Scientist: The target is a DUF4440 domain-containing protein from Actinacidiphila.

Target sequence: MGMDQVALEAALHDAEQRLQAAVRAGDAQELDRLLDDRVIYTGPDGSTMTKEEDLGAHRSRALAVEVFDQQDLHVTVVDSTGITRVLARLEGTAGGHPFKARLRYTRTWIHADGSWRVLAAHASAVPDLG

Starting minibinder: LNAIFELFSPEEKRSYLAIVHHMAKTAIRREYKEAKENGEPEEALKAIQEAREYVTKMYKFYLKEVDKEE

Colleague: Nothing here is measured in a lab: the structures and the effect of each change are computed predictions.

Scientist: What does M23T/T26I/K57I/Y62N do? On binder helix 2, Met23 lies against the target's Tyr41, Gly43, Ser47, Thr48 and Met49, and Thr26 against its Met49 and Glu53. Lys57 and Tyr62, on helix 3, make no lasting contact.

Colleague: The modelled interaction gets much weaker, and the mutant has no reliable placement. Shortening Met23 may give up broad packing, but the four swaps can't be separated. The starting design remains the parent.

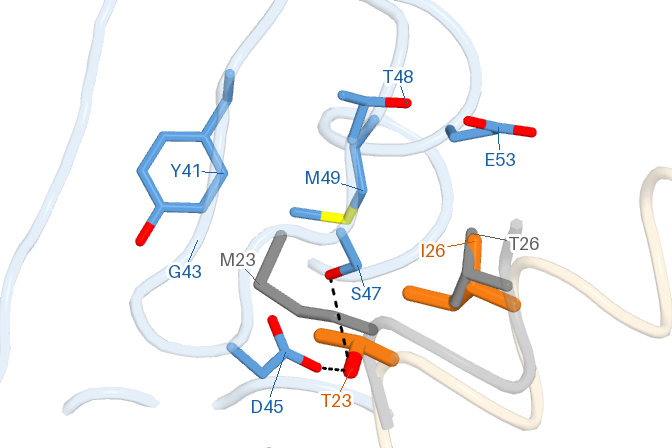
M23T and T26I near target Tyr41, Met49 and Glu53, with old side chains gray, new ones orange and target residues blue. These views use one predicted model apiece and draw its polar contacts as dashes; a bond that most other predictions lack is treated as absent in the text.

Scientist: And E11Y/V20R/H22V/R30Y? Binder Glu11 and Arg30 form salt bridges with target Lys100 and Glu53. Val20 touches target Asp45, and His22 touches target Met49, Ala62 and Ala94.

Colleague: The predicted effect is strongly negative, and the binding geometry is uncertain. Tyrosines can't preserve either salt bridge, which could be part of the cost.

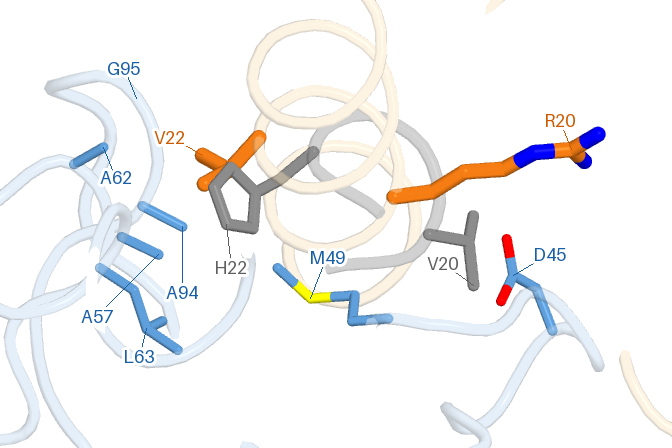
H22V and V20R with target Asp45, Met49, Ala62 and Ala94.

Scientist: How about E11F/E12R/A18K/T26Q? Besides Glu11 and Thr26, this changes Ala18, which grazes target Ala94, His97 and Pro98, and Glu12, which touches target Pro127 and hydrogen-bonds to the backbone of Asp128.

Colleague: Predicted binding is greatly reduced, with no dependable structure for the complex. Arginine might seem a better neighbour for acidic Asp128, but any benefit is hidden among the other swaps, one of which removes the bridge to Lys100.

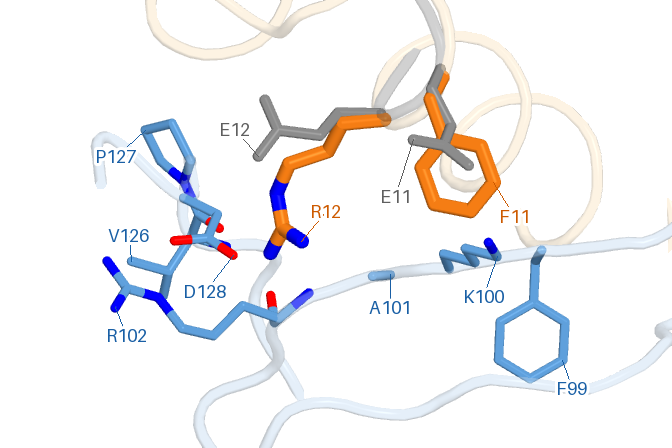
E12R and E11F laid onto the parent's pose, near target Lys100, Pro127 and Asp128.

Scientist: What about M23Y alone, where the methionine spans the target from Tyr41 to Met49?

Colleague: The modelled interaction gets weaker, and the binder's position is in doubt. A rigid aromatic ring probably fits this surface less well than a flexible methionine.

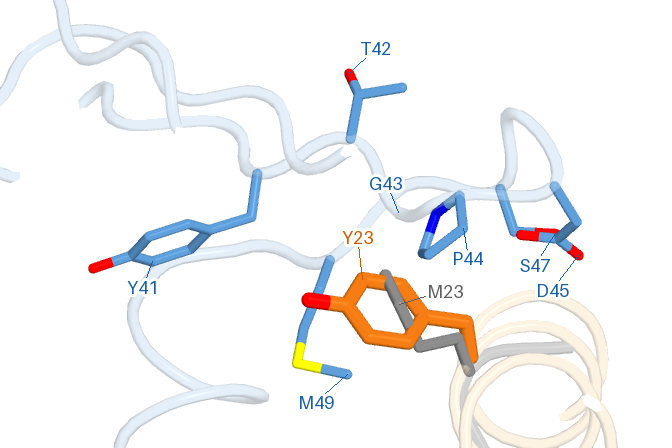
M23Y beside target Tyr41, Gly43, Ser47 and Met49.

Scientist: Then A18S/T26H? That changes the alanine skirting target His97 and the threonine against target Met49 and Glu53.

Colleague: There is a large negative predicted effect, and no trustworthy pose. Serine favors a helix less than alanine, and histidine may sit awkwardly against Met49. Either could matter.

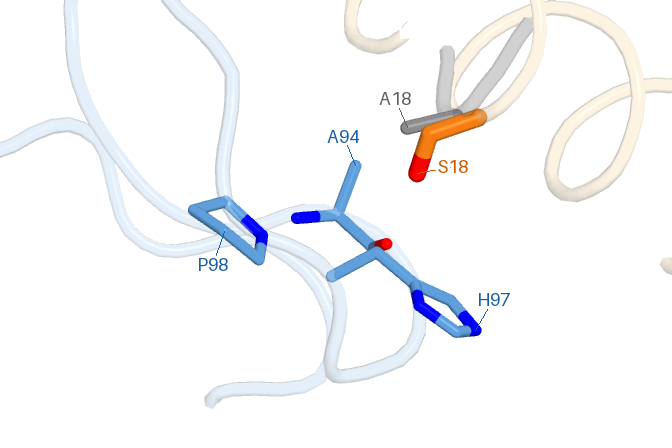
A18S laid onto the parent's pose, near target Ala94, His97 and Pro98.

Scientist: What happens with H22D/M23L? Both original residues touch target Met49, and His22 also reaches its Ala62 and Ala94.

Colleague: Predicted binding falls sharply, and the mutant can't be placed with confidence. Aspartate would bring a charge into nonpolar surroundings, a plausible penalty, though the leucine may contribute.

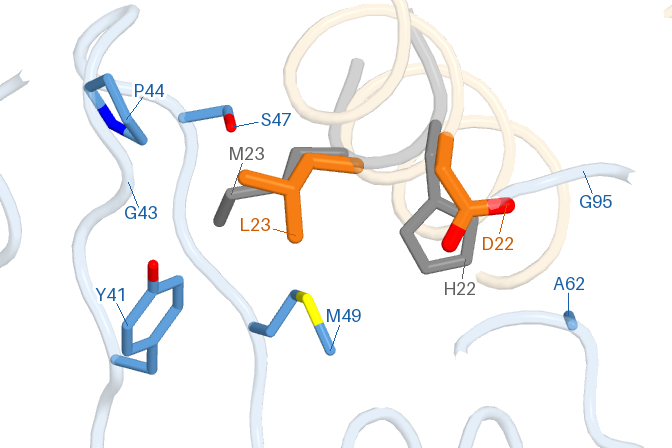
M23L and H22D with target Tyr41, Met49 and Ala62.

Scientist: And E11D/Y16F? Glu11 pairs with target Lys100, while Tyr16, also on helix 2, rests on target Pro44 and Ala125.

Colleague: The modelled interaction becomes far weaker, without a settled pose. A shorter acid might miss Lys100, and phenylalanine lacks the hydroxyl, but the parent's contacts don't explain so large a loss.

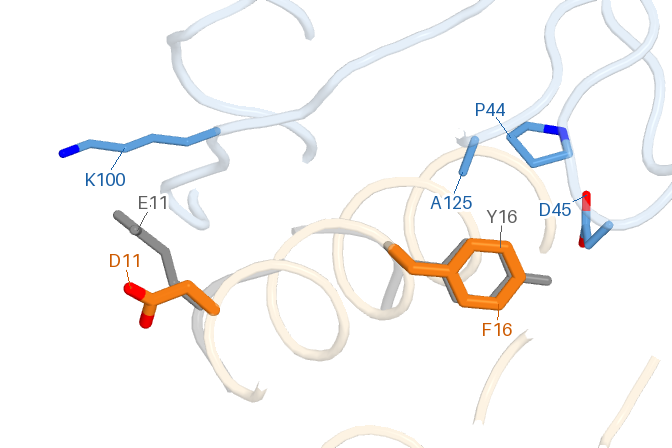
Y16F and E11D near target Pro44, Lys100 and Ala125.

Scientist: What does I19Y do? The binder's isoleucine sits against target Pro44 and Phe99.

Colleague: This swap alone greatly reduces predicted binding and leaves the geometry unresolved. The space between those nonpolar residues probably suits a compact aliphatic side chain better than a large ring with a polar tip.

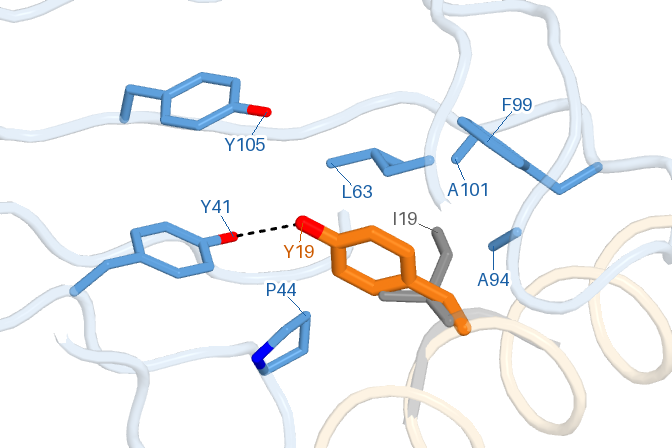
I19Y among target Tyr41, Pro44, Leu63 and Phe99.

Scientist: And V20I, at the valine touching target Asp45?

Colleague: Predicted binding is essentially unchanged, so the parent stays. Ile20 still touches Asp45. Binder Tyr16 trades target Pro44 for Ala101, Leu103 and a hydrogen bond to the Arg102 backbone, while binder Tyr59 loses its packing on target His97. Those shifts may cancel out.

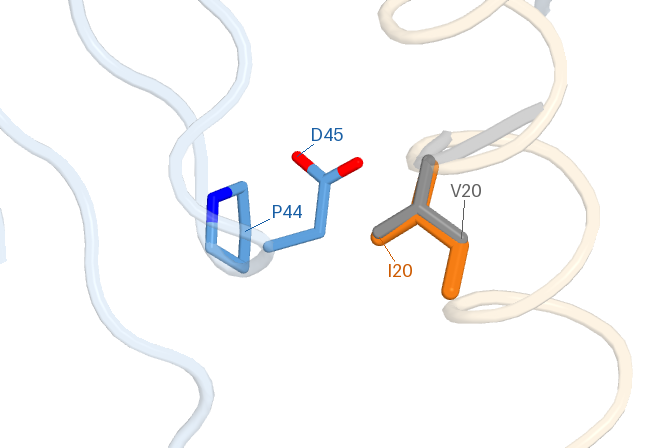
V20I beside target Pro44 and Asp45.

Scientist: How does H22F fare? The histidine lies against target Met49, Ala62 and Ala94.

Colleague: The modelled interaction gets much stronger, and this mutant becomes the parent. Phe22 keeps those neighbours and adds target Leu63 and Gly95. The patch is largely nonpolar, so a hydrocarbon ring likely fills it better, without burying histidine's polar nitrogens. That also fits the earlier losses with small valine and charged aspartate, though neither came alone.

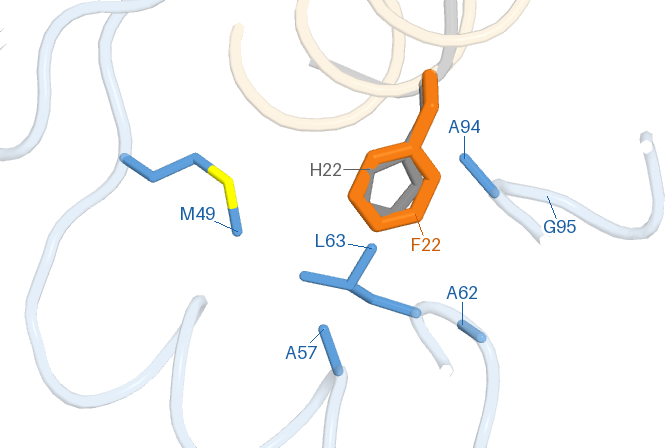
H22F with target Met49, Ala62, Leu63, Ala94 and Gly95.

Scientist: On that parent, what about V20Q/R30H? Val20 touches target Asp45. Arg30 hydrogen-bonds to target Thr48, including its backbone, leans on Thr50 and pairs with Glu53.

Colleague: The predicted effect is heavily negative, with no credible placement. Histidine is shorter and mostly neutral, so it probably can't maintain arginine's network. The glutamine's share is unknown.

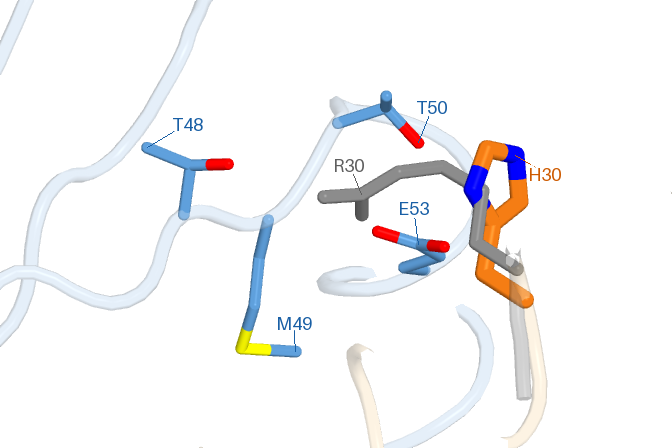
R30H near target Thr48, Thr50 and Glu53.

Scientist: And V20T/T26I, changing the residues against target Asp45 and against target Met49 and Glu53?

Colleague: Predicted binding improves, and both swaps go into the parent. Each position keeps its partners, although Phe22 loses contact with Met49. Threonine may offer Asp45 a more polar neighbour of similar size, while isoleucine may cover Met49 better. Neither can take sole credit. T26I was also in the first mutant, so a losing combination needn't condemn each of its swaps.

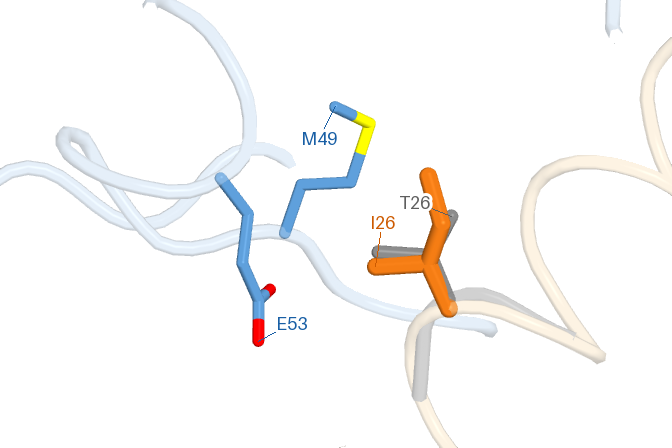
T26I against target Met49 and Glu53.

Scientist: What does T20K do, with Thr20 sitting next to target Asp45?

Colleague: The modelled interaction weakens. Lys20 touches Asp45 but forms no salt bridge. Elsewhere, binder Phe8, Met23 and Arg30 lose target Val126, Gly43 and Thr50, respectively. A long side chain here may nudge the helix out of place, so a nearby opposite charge isn't enough.

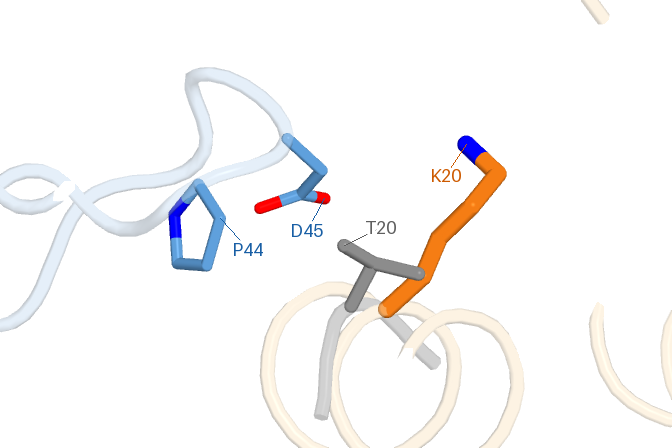
T20K beside target Pro44 and Asp45.

Scientist: How about E12Y/S15V? Glu12 hydrogen-bonds to the backbone of target Asp128. Ser15 touches target Phe99 and Lys100 and bonds to the latter's backbone.

Colleague: Predicted binding drops steeply, and the pose is unreliable. Valine has no hydroxyl and tyrosine has a very different reach from glutamate, so both hydrogen bonds may be lost.

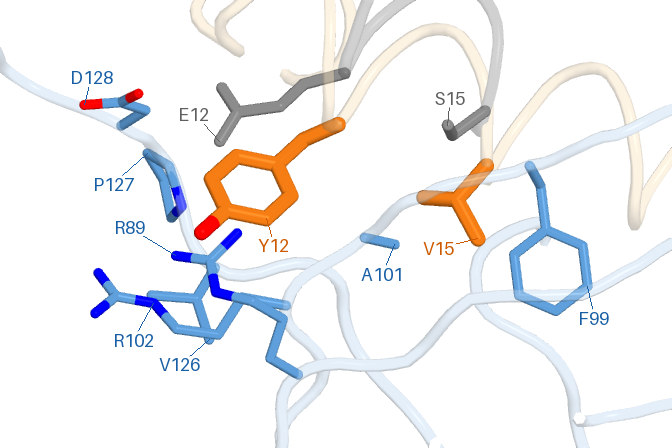
E12Y and S15V near target Phe99, Pro127 and Asp128.

Scientist: Then S15K/Y16F/I26M/Y59N? In this parent, Ser15 bonds to the target's Lys100 backbone, Tyr16 touches its Pro44, Ile26 meets its Met49 and Glu53, and Tyr59 just brushes its His97.

Colleague: The result is a far weaker modelled interaction, with no clear binding geometry. Lysine could be crowded at serine's spot and repelled by Lys100. Y16F appears in a large loss again, but still isn't isolated.

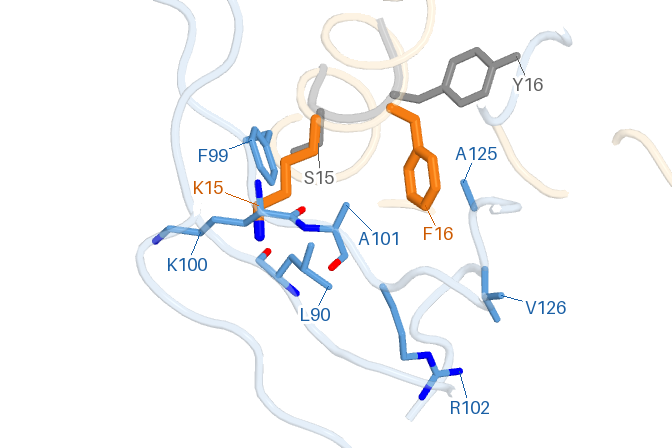
S15K and Y16F laid onto the parent's pose, near target Phe99, Lys100 and Ala125.

Scientist: What about F8I/I19V? Phe8, in the loop before binder helix 2, covers target Ala125, Val126 and Pro127. Ile19 touches target Phe99.

Colleague: The predicted effect is negative. Ile8 reaches only Pro127, while Val19 keeps Phe99. Binder Glu11 and Glu12 also stop packing against target Lys100 and Pro127. The smaller side chains probably leave this end of the interface less well filled.

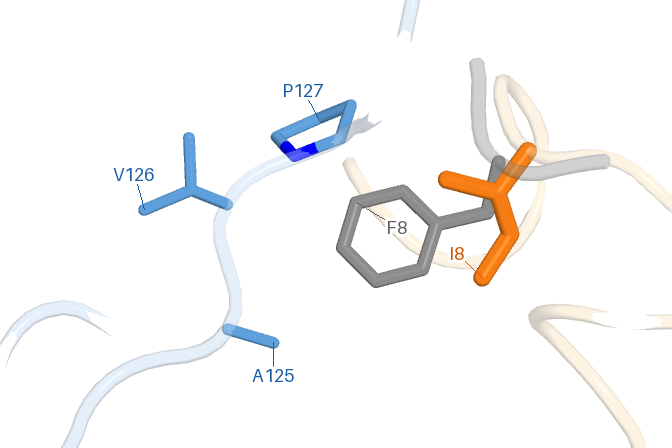
F8I with target Ala125, Val126 and Pro127.

Scientist: And I4V/M23I/A24K/T56D? Ile4, on binder helix 1, touches target Pro127, and Met23 covers the target's Tyr41 to Met49 patch. Ala24 grazes target Asp45 and Ser47, while Thr56, on helix 3, has no regular partner.

Colleague: Predicted binding is improved, and all four swaps are carried forward. Lys24 forms a salt bridge with Asp45. Ile23 touches only Ser47 and Thr48, and neither Val4 nor Asp56 holds a steady contact. Binder Tyr16, Thr20 and Phe22 gain target Ala125, Pro44 and Ala57, respectively, while Phe8 loses Val126.

The salt bridge is a plausible contributor: one helical turn on from position 20, lysine seems better placed to pair with Asp45. It isn't tested alone, though. Methionine's broad coverage is evidently dispensable in this combination.

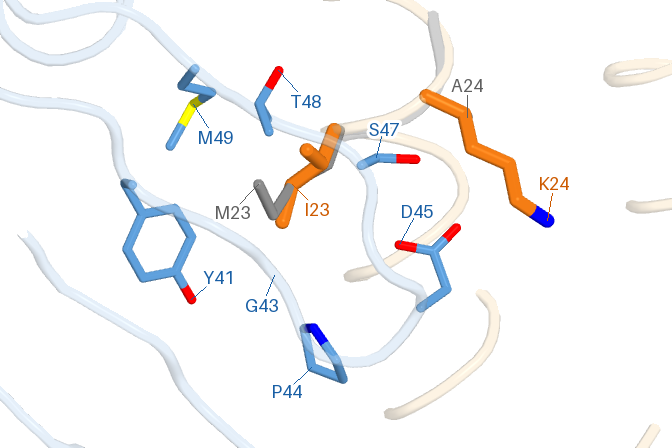
M23I and A24K near target Asp45, Ser47 and Thr48.

Scientist: What does I19W/K24L/A27N/R30L do? Ile19 touches target Pro44 and Phe99, Lys24 and Arg30 bridge to target Asp45 and Glu53, and Ala27 lightly contacts target Thr48.

Colleague: The modelled interaction gets much weaker, and no convincing pose emerges. The leucines can't form those salt bridges, and tryptophan may overfill position 19, as tyrosine seems to.

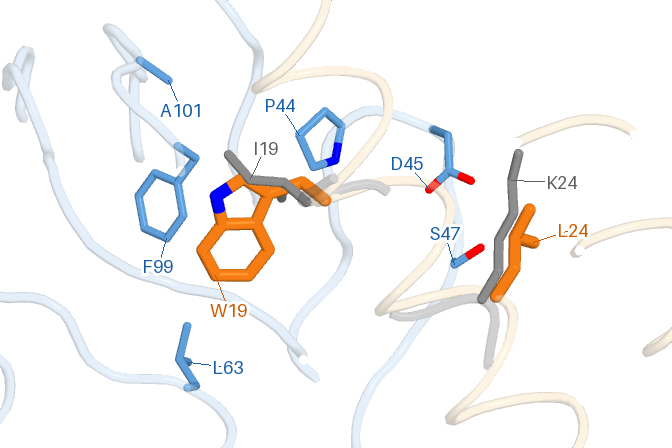
I19W and K24L laid onto the parent's pose, near target Pro44, Asp45 and Phe99.

Scientist: Which design is best overall?

Colleague: The one carrying I4V/V20T/H22F/M23I/A24K/T26I/T56D. Its predicted binding is far stronger than the starting design's, and its interface is modelled with confidence.

Final sequence: LNAVFELFSPEEKRSYLAITHFIKKIAIRREYKEAKENGEPEEALKAIQEAREYVDKMYKFYLKEVDKEE

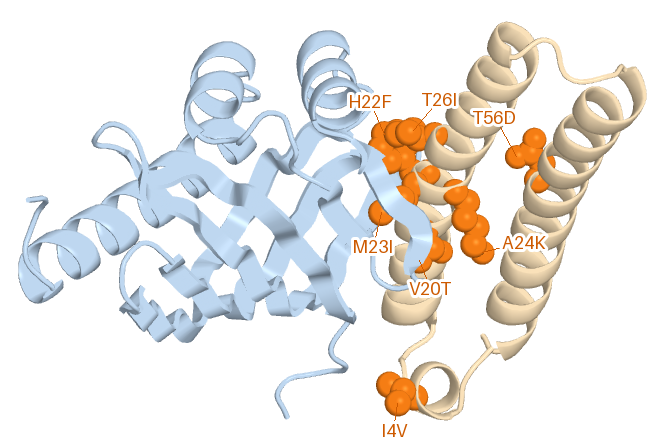
The whole final complex, with the target pale blue, the binder pale orange and side chains that differ from the start as orange spheres.

Scientist: So what does this target want from a binder?

Colleague: The predictions favor an interface carried mainly by helix 2, with a nonpolar centre. The clearest preference is phenylalanine at binder position 22, against target Ala57, Ala62, Leu63, Ala94 and Gly95. Aliphatic residues suit positions 19, 23 and 26, facing the target's Pro44 and Phe99, Ser47 and Thr48, and Met49, respectively. Position 20 favors a compact side chain beside target Asp45.

Other preferences rest on combined swaps and are less certain. They favor binder Lys24 and Arg30 opposite target Asp45 and Glu53, and binder Glu12 and Ser15 for hydrogen bonds to the target's backbone. They also favor keeping binder Glu11 by target Lys100, and the aromatic Phe8 and Tyr16 around target Ala125.

The predictions argue against tyrosine at binder positions 19 or 23 and lysine at 20 and, more tentatively, against a charge at 22, shrinking Phe8 or giving up the polar contacts that flank the centre.